Fitting a Minibinder to a PIN Domain

A methionine on one of the target's helices lay where two helices of the binder came together, and side chains from both leaned against it. Around it were aromatic and aliphatic groups, bordered by charged residues. The target was a PIN domain-containing protein from Bacteroidota, and the binder was a 71-residue miniprotein with three helices.

The target's sequence was: MGSRYLLDSNTVIDYVGELLPEPVAMTLDSMFNEELNISIVVYIEVLGFNGRIESMKRLQAFLDMGSIYYVNRIVALQTIAIRKKHKIKLPDAIIAATAMVHNFTLLTRNTSDFKKIEGLLIANPHEL

The binder started as: PLEELARIMRALRRGEVHRIVAVLLRNLLRELERNRGSASREELEEIIERYLSFIRIWIAYAEEKRREARR

Predicted structure:
């Protein structure tokens, strides 16, 4: 019925870290009750940070609940196509490609970095 | 694992769990329903234990925050 979402790294960090206003957090609670979709790039970026062990354990427990989307050939080819058309960092291109291949809306507060990518659906968690 | 899960579910009904524990429980219940017709009993028990490992981490965090607030 509604959109299916793929999360960027900032959304994960903000949600698990309790940095979001309560109305925003409650909206995300409802979305994550339905499903949680995570790019392998987001998984790596978030868990590759040298944070406090207790915080990193919570991040891992949250992320491991989700469906992890890997870079297969189809995602790789979409990433290549995006990078030939746009100046975009490789991690962001992979995240965008993953959303496009799997028909997700990319959930990110940094919409300006992604708006130029034709065919990519974007939603800001603060504006749901 | 079923007795532990039942205890946590009762706490949920009383509003006594962290918001993210509630999300984890909802996802557990959804995954169990999704697999009910296709998974063995052993596979369903493995799903439960996996989610309980996530939930225990968050419960410990909530208890630590509560203890810090009482200092």
């Amino acid at each position: 019925m509604g959109s299916r979402y793929l999360l960027d790294s900032n959304t994960v960090i903000d949600y698990v870290g309790e940095l979001l206003p309560e109305p925003v957090a409650m909206t995300l609670d409802s979305m994550f009750n339905e499903e949680l979709n995570i790019s392998i790039v987001v998984y790596i970026e978030v868990l590759g940070f040298n944070g406090r062990i207790e915080s990193m354990k919570r991040l891992q427990a949250f992320l491991d609940m989700g469906s992890i989307y890997y870079v297969n050939r189809i995602v790789a080819l979409q990433t290549i196509a995006i990078r030939k058309k746009h100046k975009i960092k490789l991690p962001d291109a992979i995240i965008a490609a993953t959303a496009m291949v799997h028909n997700f809306t990319l959930l990110t507060r940094n919409t300006s970095d992604f708006k130029k990518i034709e065919g990519l659906l974007i939603a800001n968690p603060h504006e749901l | 694992p079923l007795e532990e899960l039942a205890r946590i579910m009762r706490a949920l009904r009383r509003g006594e769990v962290h918001r993210i524990v509630a999300v984890l429980l909802r996802n557990l219940l959804r995954e169990l329903e999704r697999n009910r017709g296709s998974a063995s009993r052993e596979e369903l028990e493995e799903i439960i234990e996996r989610y309980l490992s996530f939930i225990r981490i968050w419960i410990a965090y909530a208890e630590e925050k509560r203890r810090e607030a009482r200092r």

Every structure and outcome here was computed, so each verdict reflects a predicted interface and no laboratory measurement. Each candidate was built on the best design so far, which I'll call the reference, and compared with it.

With Val23 to Phe in the binder's second helix, predicted binding weakened. The valine had rested against the target's Asp29 and Phe32. With phenylalanine, the binder could not be placed reliably, so there were no new contacts to inspect. The ring may have been too bulky for that spot. The starting design remained the reference.

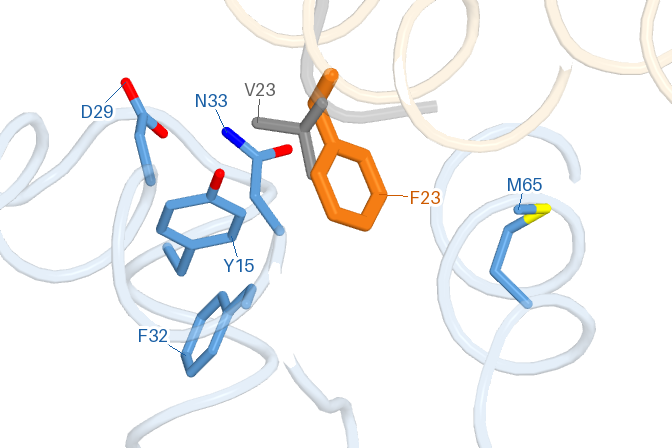
Val23 to Phe near the target's Tyr15, Asp29, Phe32 and Met65, with the old side chain in gray, the new one in orange and target residues in blue. The close-ups each come from a single predicted structure, whose polar contacts are dashed; only those that persist from model to model count as bonds in the text.

When Asn27 to His and Phe54 to Trp went into the binder, predicted affinity rose. Both flanked that central methionine, the target's Met65. Histidine kept the contact with it, though asparagine's hydrogen bond to the target's Phe32 backbone was absent in this model. On the third helix, tryptophan covered the same target residues as phenylalanine: Ala61, Asp64 and Met65. The binder's Lys65 also gained a salt bridge to the target's Glu18. Broader rings may have covered the methionine better, but I couldn't credit either substitution alone. Both were carried forward.

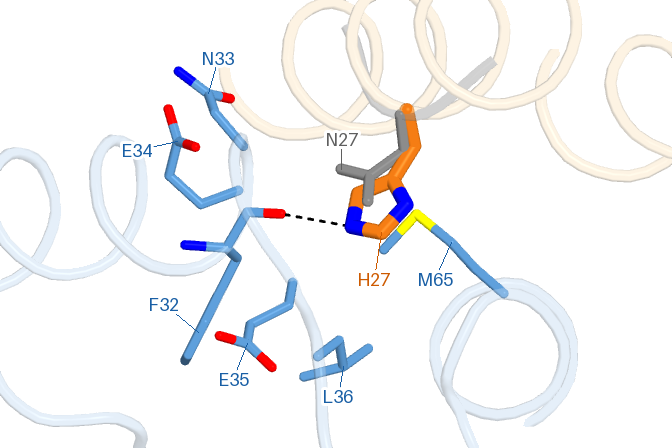
Asn27 to His beside the target's Phe32, Asn33, Glu35 and Met65.

If His27 to Arg and Trp54 to Phe were made, the binder was predicted to bind worse. Arginine reached further than histidine, touching the target's Asn33 and hydrogen bonding to the backbone at Phe32 and Met65, while phenylalanine kept tryptophan's partners. Perhaps the smaller ring or the flexible arginine cost more than those bonds returned. The reference stood.

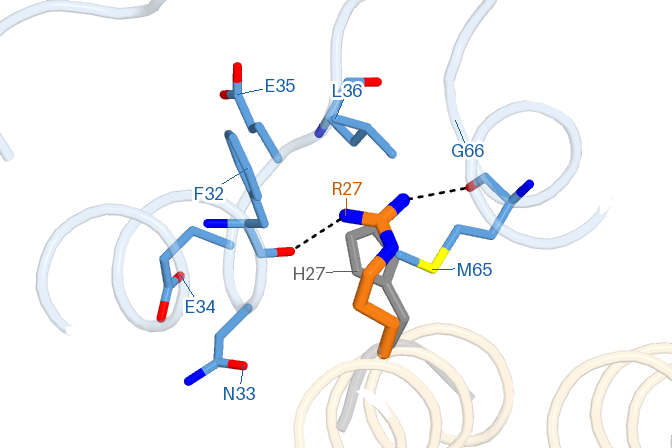
His27 to Arg beside the target's Phe32, Asn33 and Met65.

With Val23 to Ile, predicted binding improved greatly. Where valine had met the target's Asp29 and Phe32, isoleucine met Tyr15, Phe32 and Met65, a more hydrophobic set. The binder's Ile20 also reached the target's Val16 and Phe62, and its Arg19 gained a salt bridge to Glu22 as its Arg30 lost one to Glu34. I inferred that this spot had room for one more carbon, though apparently not for a ring. This became the reference.

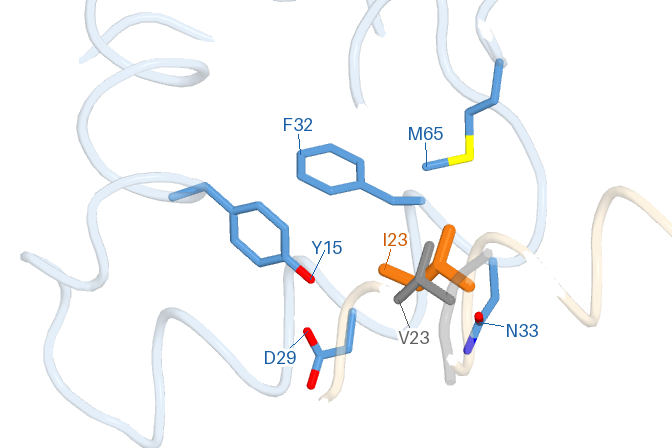
Val23 to Ile among the target's Tyr15, Asp29, Phe32 and Met65.

When Gly37 to Arg and Ile57 to Pro were introduced, predicted affinity held. The binder's position 37 sat in a loop and made no lasting contact as either residue. Its Ile57 had lain against the target's Lys57 and Arg58, whereas proline only grazed Arg58, suggesting that this contact mattered little. Neither substitution was kept.

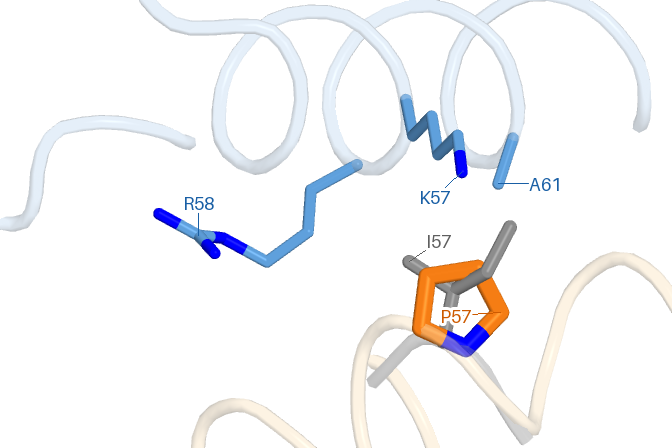
Ile57 to Pro opposite the target's Lys57, Arg58 and Ala61.

If Arg19 to Gln and Ala22 to Leu were made, the binder was expected to bind far worse. Arginine had touched the target's Tyr15 and formed salt bridges with Glu22 and Asp29; glutamine merely touched Asp29. Alanine had brushed the target's Asn33, and leucine found no stable partner. The binder's Ile20 also lost the target's Val16, and its Ile23 lost Tyr15. It was tempting to blame the salt bridges, but the paired change left the cause open. The reference stayed.

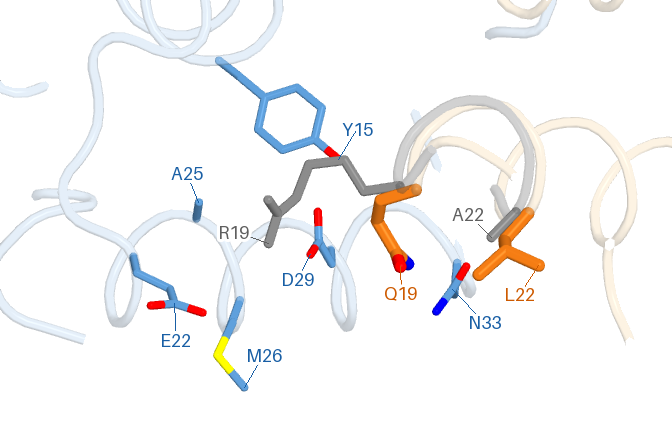
Arg19 to Gln and Ala22 to Leu facing the target's Tyr15, Glu22, Asp29 and Asn33.

With Leu24 to Met and Tyr61 to Trp, predicted binding held steady. Methionine extended leucine's contact with the target's Met65 to include Ala61. Tryptophan stayed against the target's Arg58 but lacked tyrosine's hydrogen bond to Glu18, and the binder's Ile23 traded the target's Tyr15 for Asn33. A gain and a loss may have cancelled, or neither substitution mattered much. This pair was set aside.

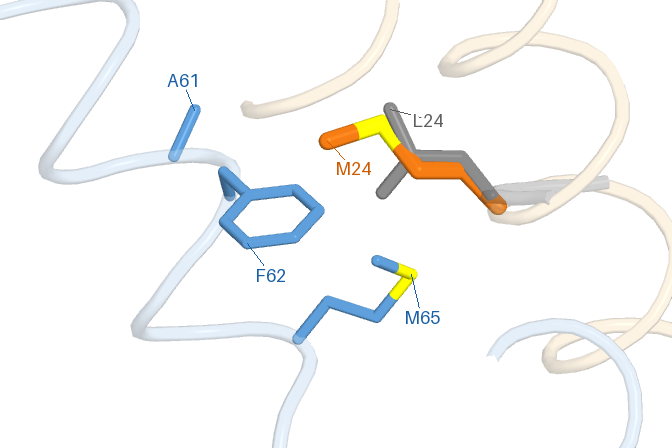
Leu24 to Met near the target's Ala61, Phe62 and Met65.

When Leu24 to Met and Ile55 to Met were put into the binder, predicted affinity rose. Met24 again reached the target's Ala61 as well as Met65, while position 55 had no sustained target contact before or after. The binder's Ile23 lost the target's Tyr15. The flexible Met24 plausibly fitted the hydrophobic surface better, but an indirect effect from Met55 was also possible. Both joined the reference.

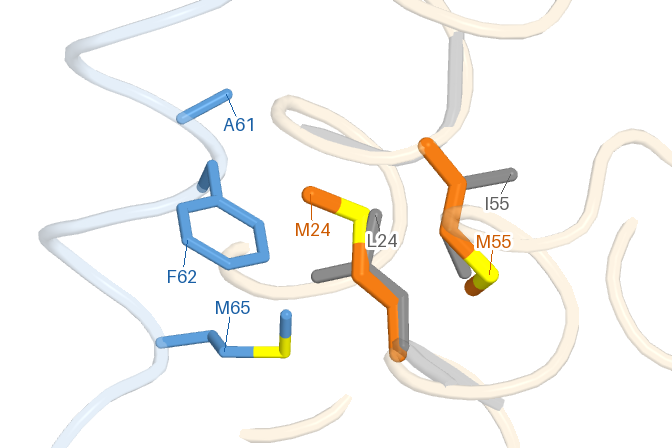
Leu24 to Met and Ile55 to Met, shown with the target's Ala61, Phe62 and Met65.

If Leu12 to Asn and Gly37 to Arg were made, the binder was predicted to bind about equally well. Neither position, in the first helix or the loop, engaged the target before or after. A salt bridge appeared between the binder's Arg26 and the target's Glu34, with no evident benefit. The reference was unchanged.

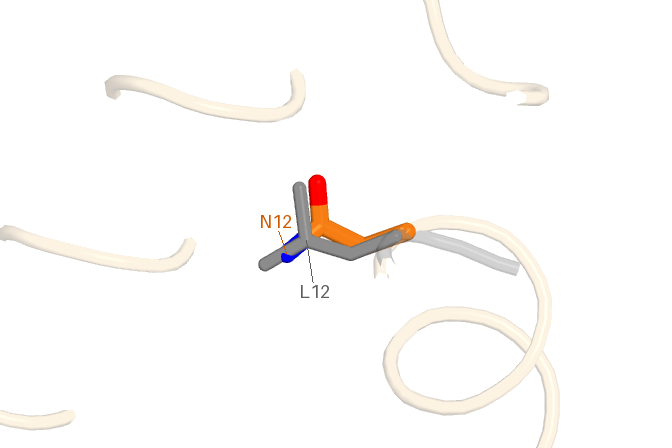
Leu12 to Asn, with no target residue near enough to be drawn.

With His27 to Asn and Tyr61 to Asp, predicted binding weakened sharply. In the current reference, histidine hydrogen bonded to the target's Phe32 backbone and touched Glu35 and Met65; asparagine kept all but Glu35. Aspartate formed a salt bridge with the target's Arg58 but gave up tyrosine's contact and hydrogen bond with Glu18. New contacts elsewhere, including the binder's Tyr51 with the target's Met65, did not compensate for losing these rings. Neither substitution went forward.

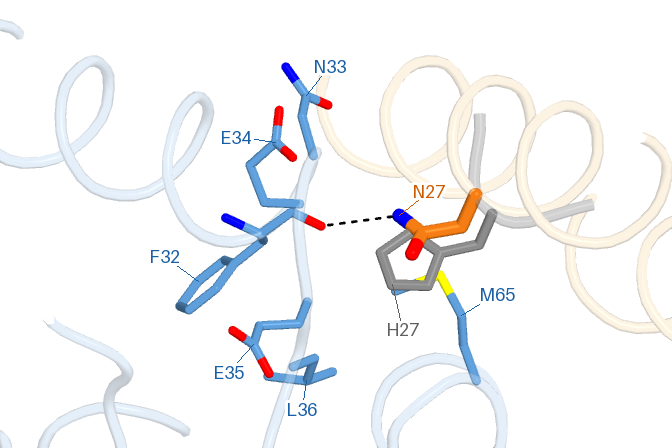
His27 to Asn beside the target's Phe32, Glu35 and Met65.

When Tyr61 to Asp was introduced alone, predicted affinity fell, though less steeply. Aspartate again paired with the target's Arg58 and lost Glu18, and the binder's Lys65 now lay near the like charge of Arg58. An aromatic face against that arginine seemed worth more than an opposite charge. The milder drop also implied that losing His27 had hurt the previous candidate. The reference stood.

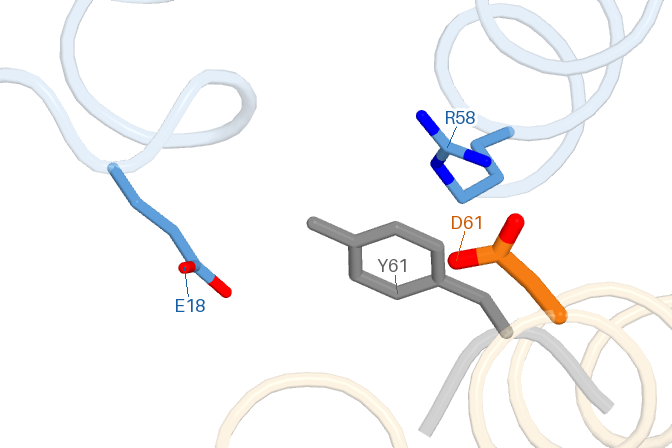
Tyr61 to Asp with the target's Glu18 and Arg58.

If Ile20 to Val and Tyr61 to Ile were made, the binder was expected to bind much worse. Ile20 had spanned the target's Tyr15, Val16 and Phe62, but the shorter valine reached only Phe62. Isoleucine at 61 touched the target's Glu54 and Arg58 and abandoned Glu18. The binder's Lys65 again approached Arg58, while its Ile57 lost touch with that residue. Thinner hydrophobic contact and the missing ring were both plausible causes, and both substitutions were dropped.

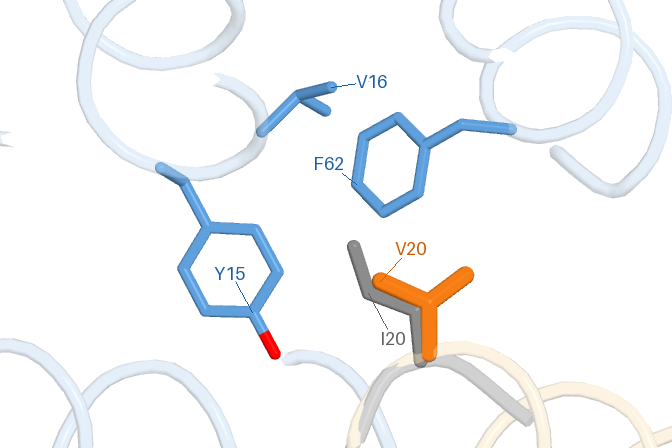
Ile20 to Val against the target's Tyr15, Val16 and Phe62.

With Arg13 to Glu and Ile57 to Pro, predicted binding held steady. The charge reversal was in the binder's first helix, where neither side chain engaged the target. Proline kept the target's Arg58 and let go of Lys57. The reference remained.

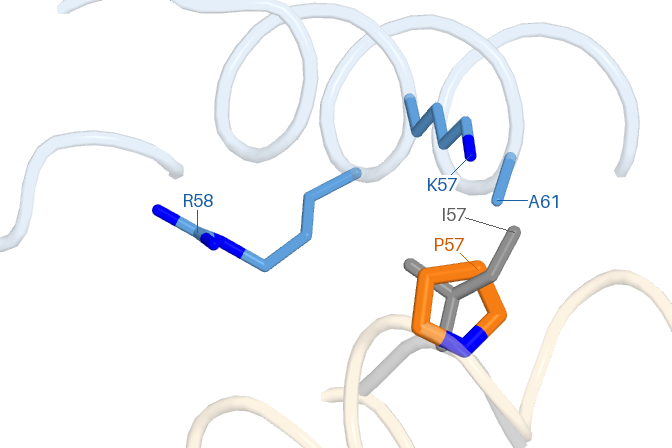
Ile57 to Pro near the target's Lys57, Arg58 and Ala61.

When Ile57 to Pro went in by itself, predicted affinity also held. The contact with the target's Lys57 again disappeared while Arg58 remained, so the former looked dispensable. Proline usually strains a helix, however, and this result did not establish that the fold would tolerate it. It was not adopted.

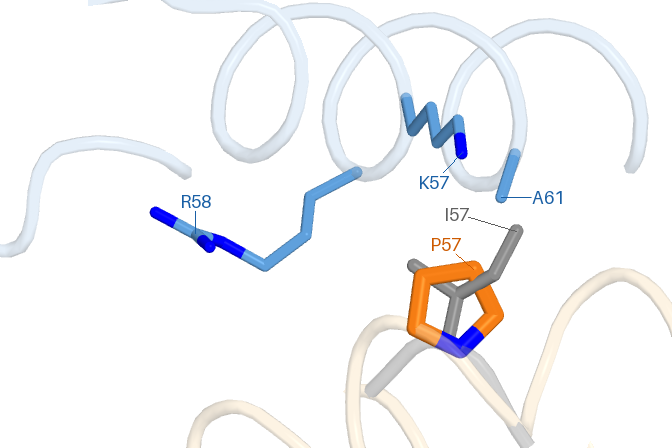
Ile57 to Pro, shown with the target's Lys57, Arg58 and Ala61.

If Tyr51 to Trp and Ile57 to Pro were made, the binder was predicted to bind about as well. Tryptophan settled against the target's Met65, which tyrosine had only skimmed, and proline retained both Lys57 and Arg58. Meanwhile the binder's His27 lost the target's Glu35 and Met65 and gained a hydrogen bond to the Asn33 backbone, and its Ile20 lost Val16. Contacts seemed to have been redistributed without a net gain, and the reference stayed.

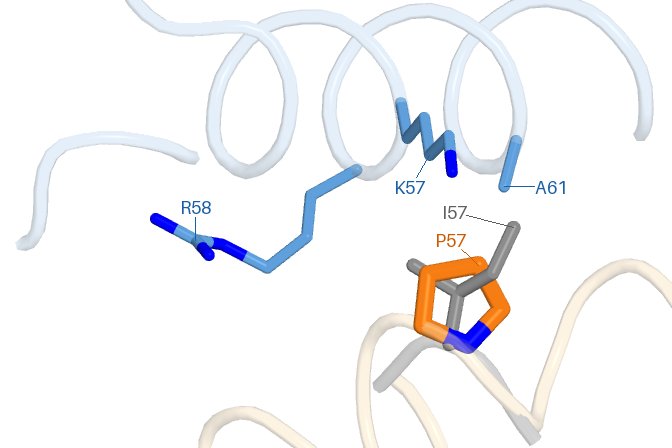
Ile57 to Pro across from the target's Lys57, Arg58 and Ala61.

With Arg19 to Ile, predicted binding was essentially unchanged. Isoleucine touched only the target's Asp29, giving up Tyr15 and the salt bridges to Glu22 and Asp29, and the binder's Ile20 lost Val16. So the missing bridges alone were a poor explanation for the earlier fall with Gln19 and Leu22, and the contacts left that fall unexplained. Arginine stayed.

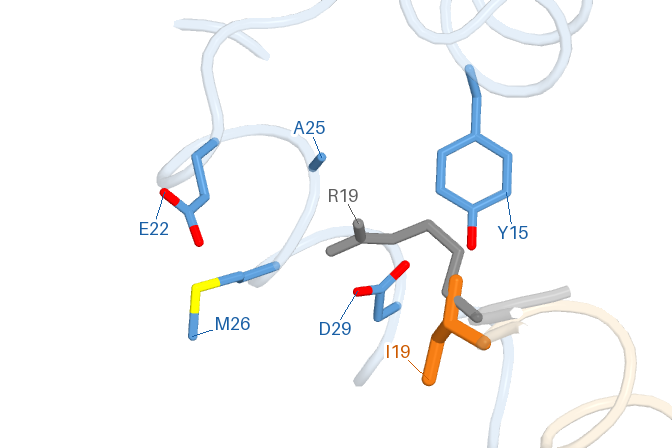
Arg19 to Ile facing the target's Tyr15, Glu22 and Asp29.

When Gly37 to Arg was introduced alone, predicted affinity held. Neither residue made a persistent contact with the target from this binder loop, in keeping with the earlier pairings. Glycine was retained.

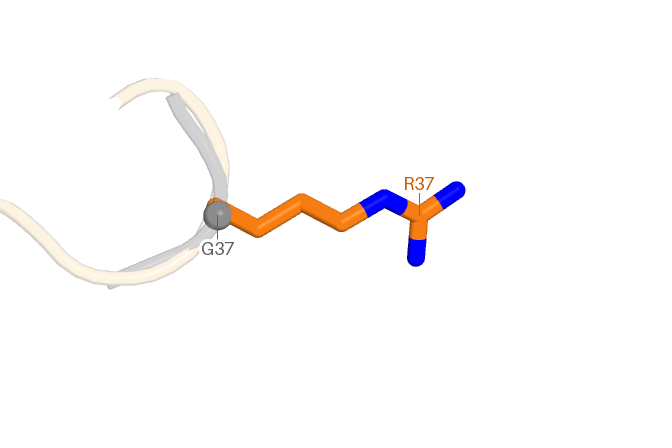
Gly37 to Arg, with no target residue within drawing range.

The best design overall therefore carried Val23 to Ile, Leu24 to Met, Asn27 to His, Phe54 to Trp and Ile55 to Met. Its interface was modelled confidently, and it was predicted to bind far better than the starting design.

Its sequence was: PLEELARIMRALRRGEVHRIVAIMLRHLLRELERNRGSASREELEEIIERYLSWMRIWIAYAEEKRREARR

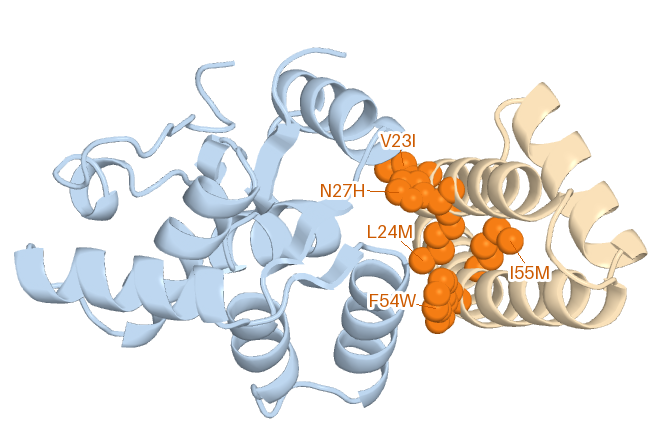
The final complex, with the target in pale blue, the binder in pale orange and the side chains that differ from the start as orange spheres.

So what did this target want? The predictions favored close hydrophobic coverage of its Met65 and the neighboring Phe32 and Ala61. The clearest preference was for isoleucine at binder position 23. Histidine at 27, methionine at 24 and tryptophan at 54 completed that cover, though each arrived with a companion substitution. The binder's Ile20 filled the patch at the target's Tyr15, Val16 and Phe62, beside its own Trp58, which was never varied. At binder position 61, the predictions favored a large aromatic ring against the target's Arg58, with tyrosine also offering a hydrogen bond to Glu18.

They argued against phenylalanine at binder position 23 and aspartate at 61 and, less certainly, against shortening Ile20, replacing His27 or pairing Gln19 with Leu22. Binder positions 12, 13, 37 and 57 were indifferent to the substitutions tried, and salt bridges at the rim came and went with little consistent effect. What the predictions favored most was well-fitted aliphatic and aromatic side chains across the middle of the site.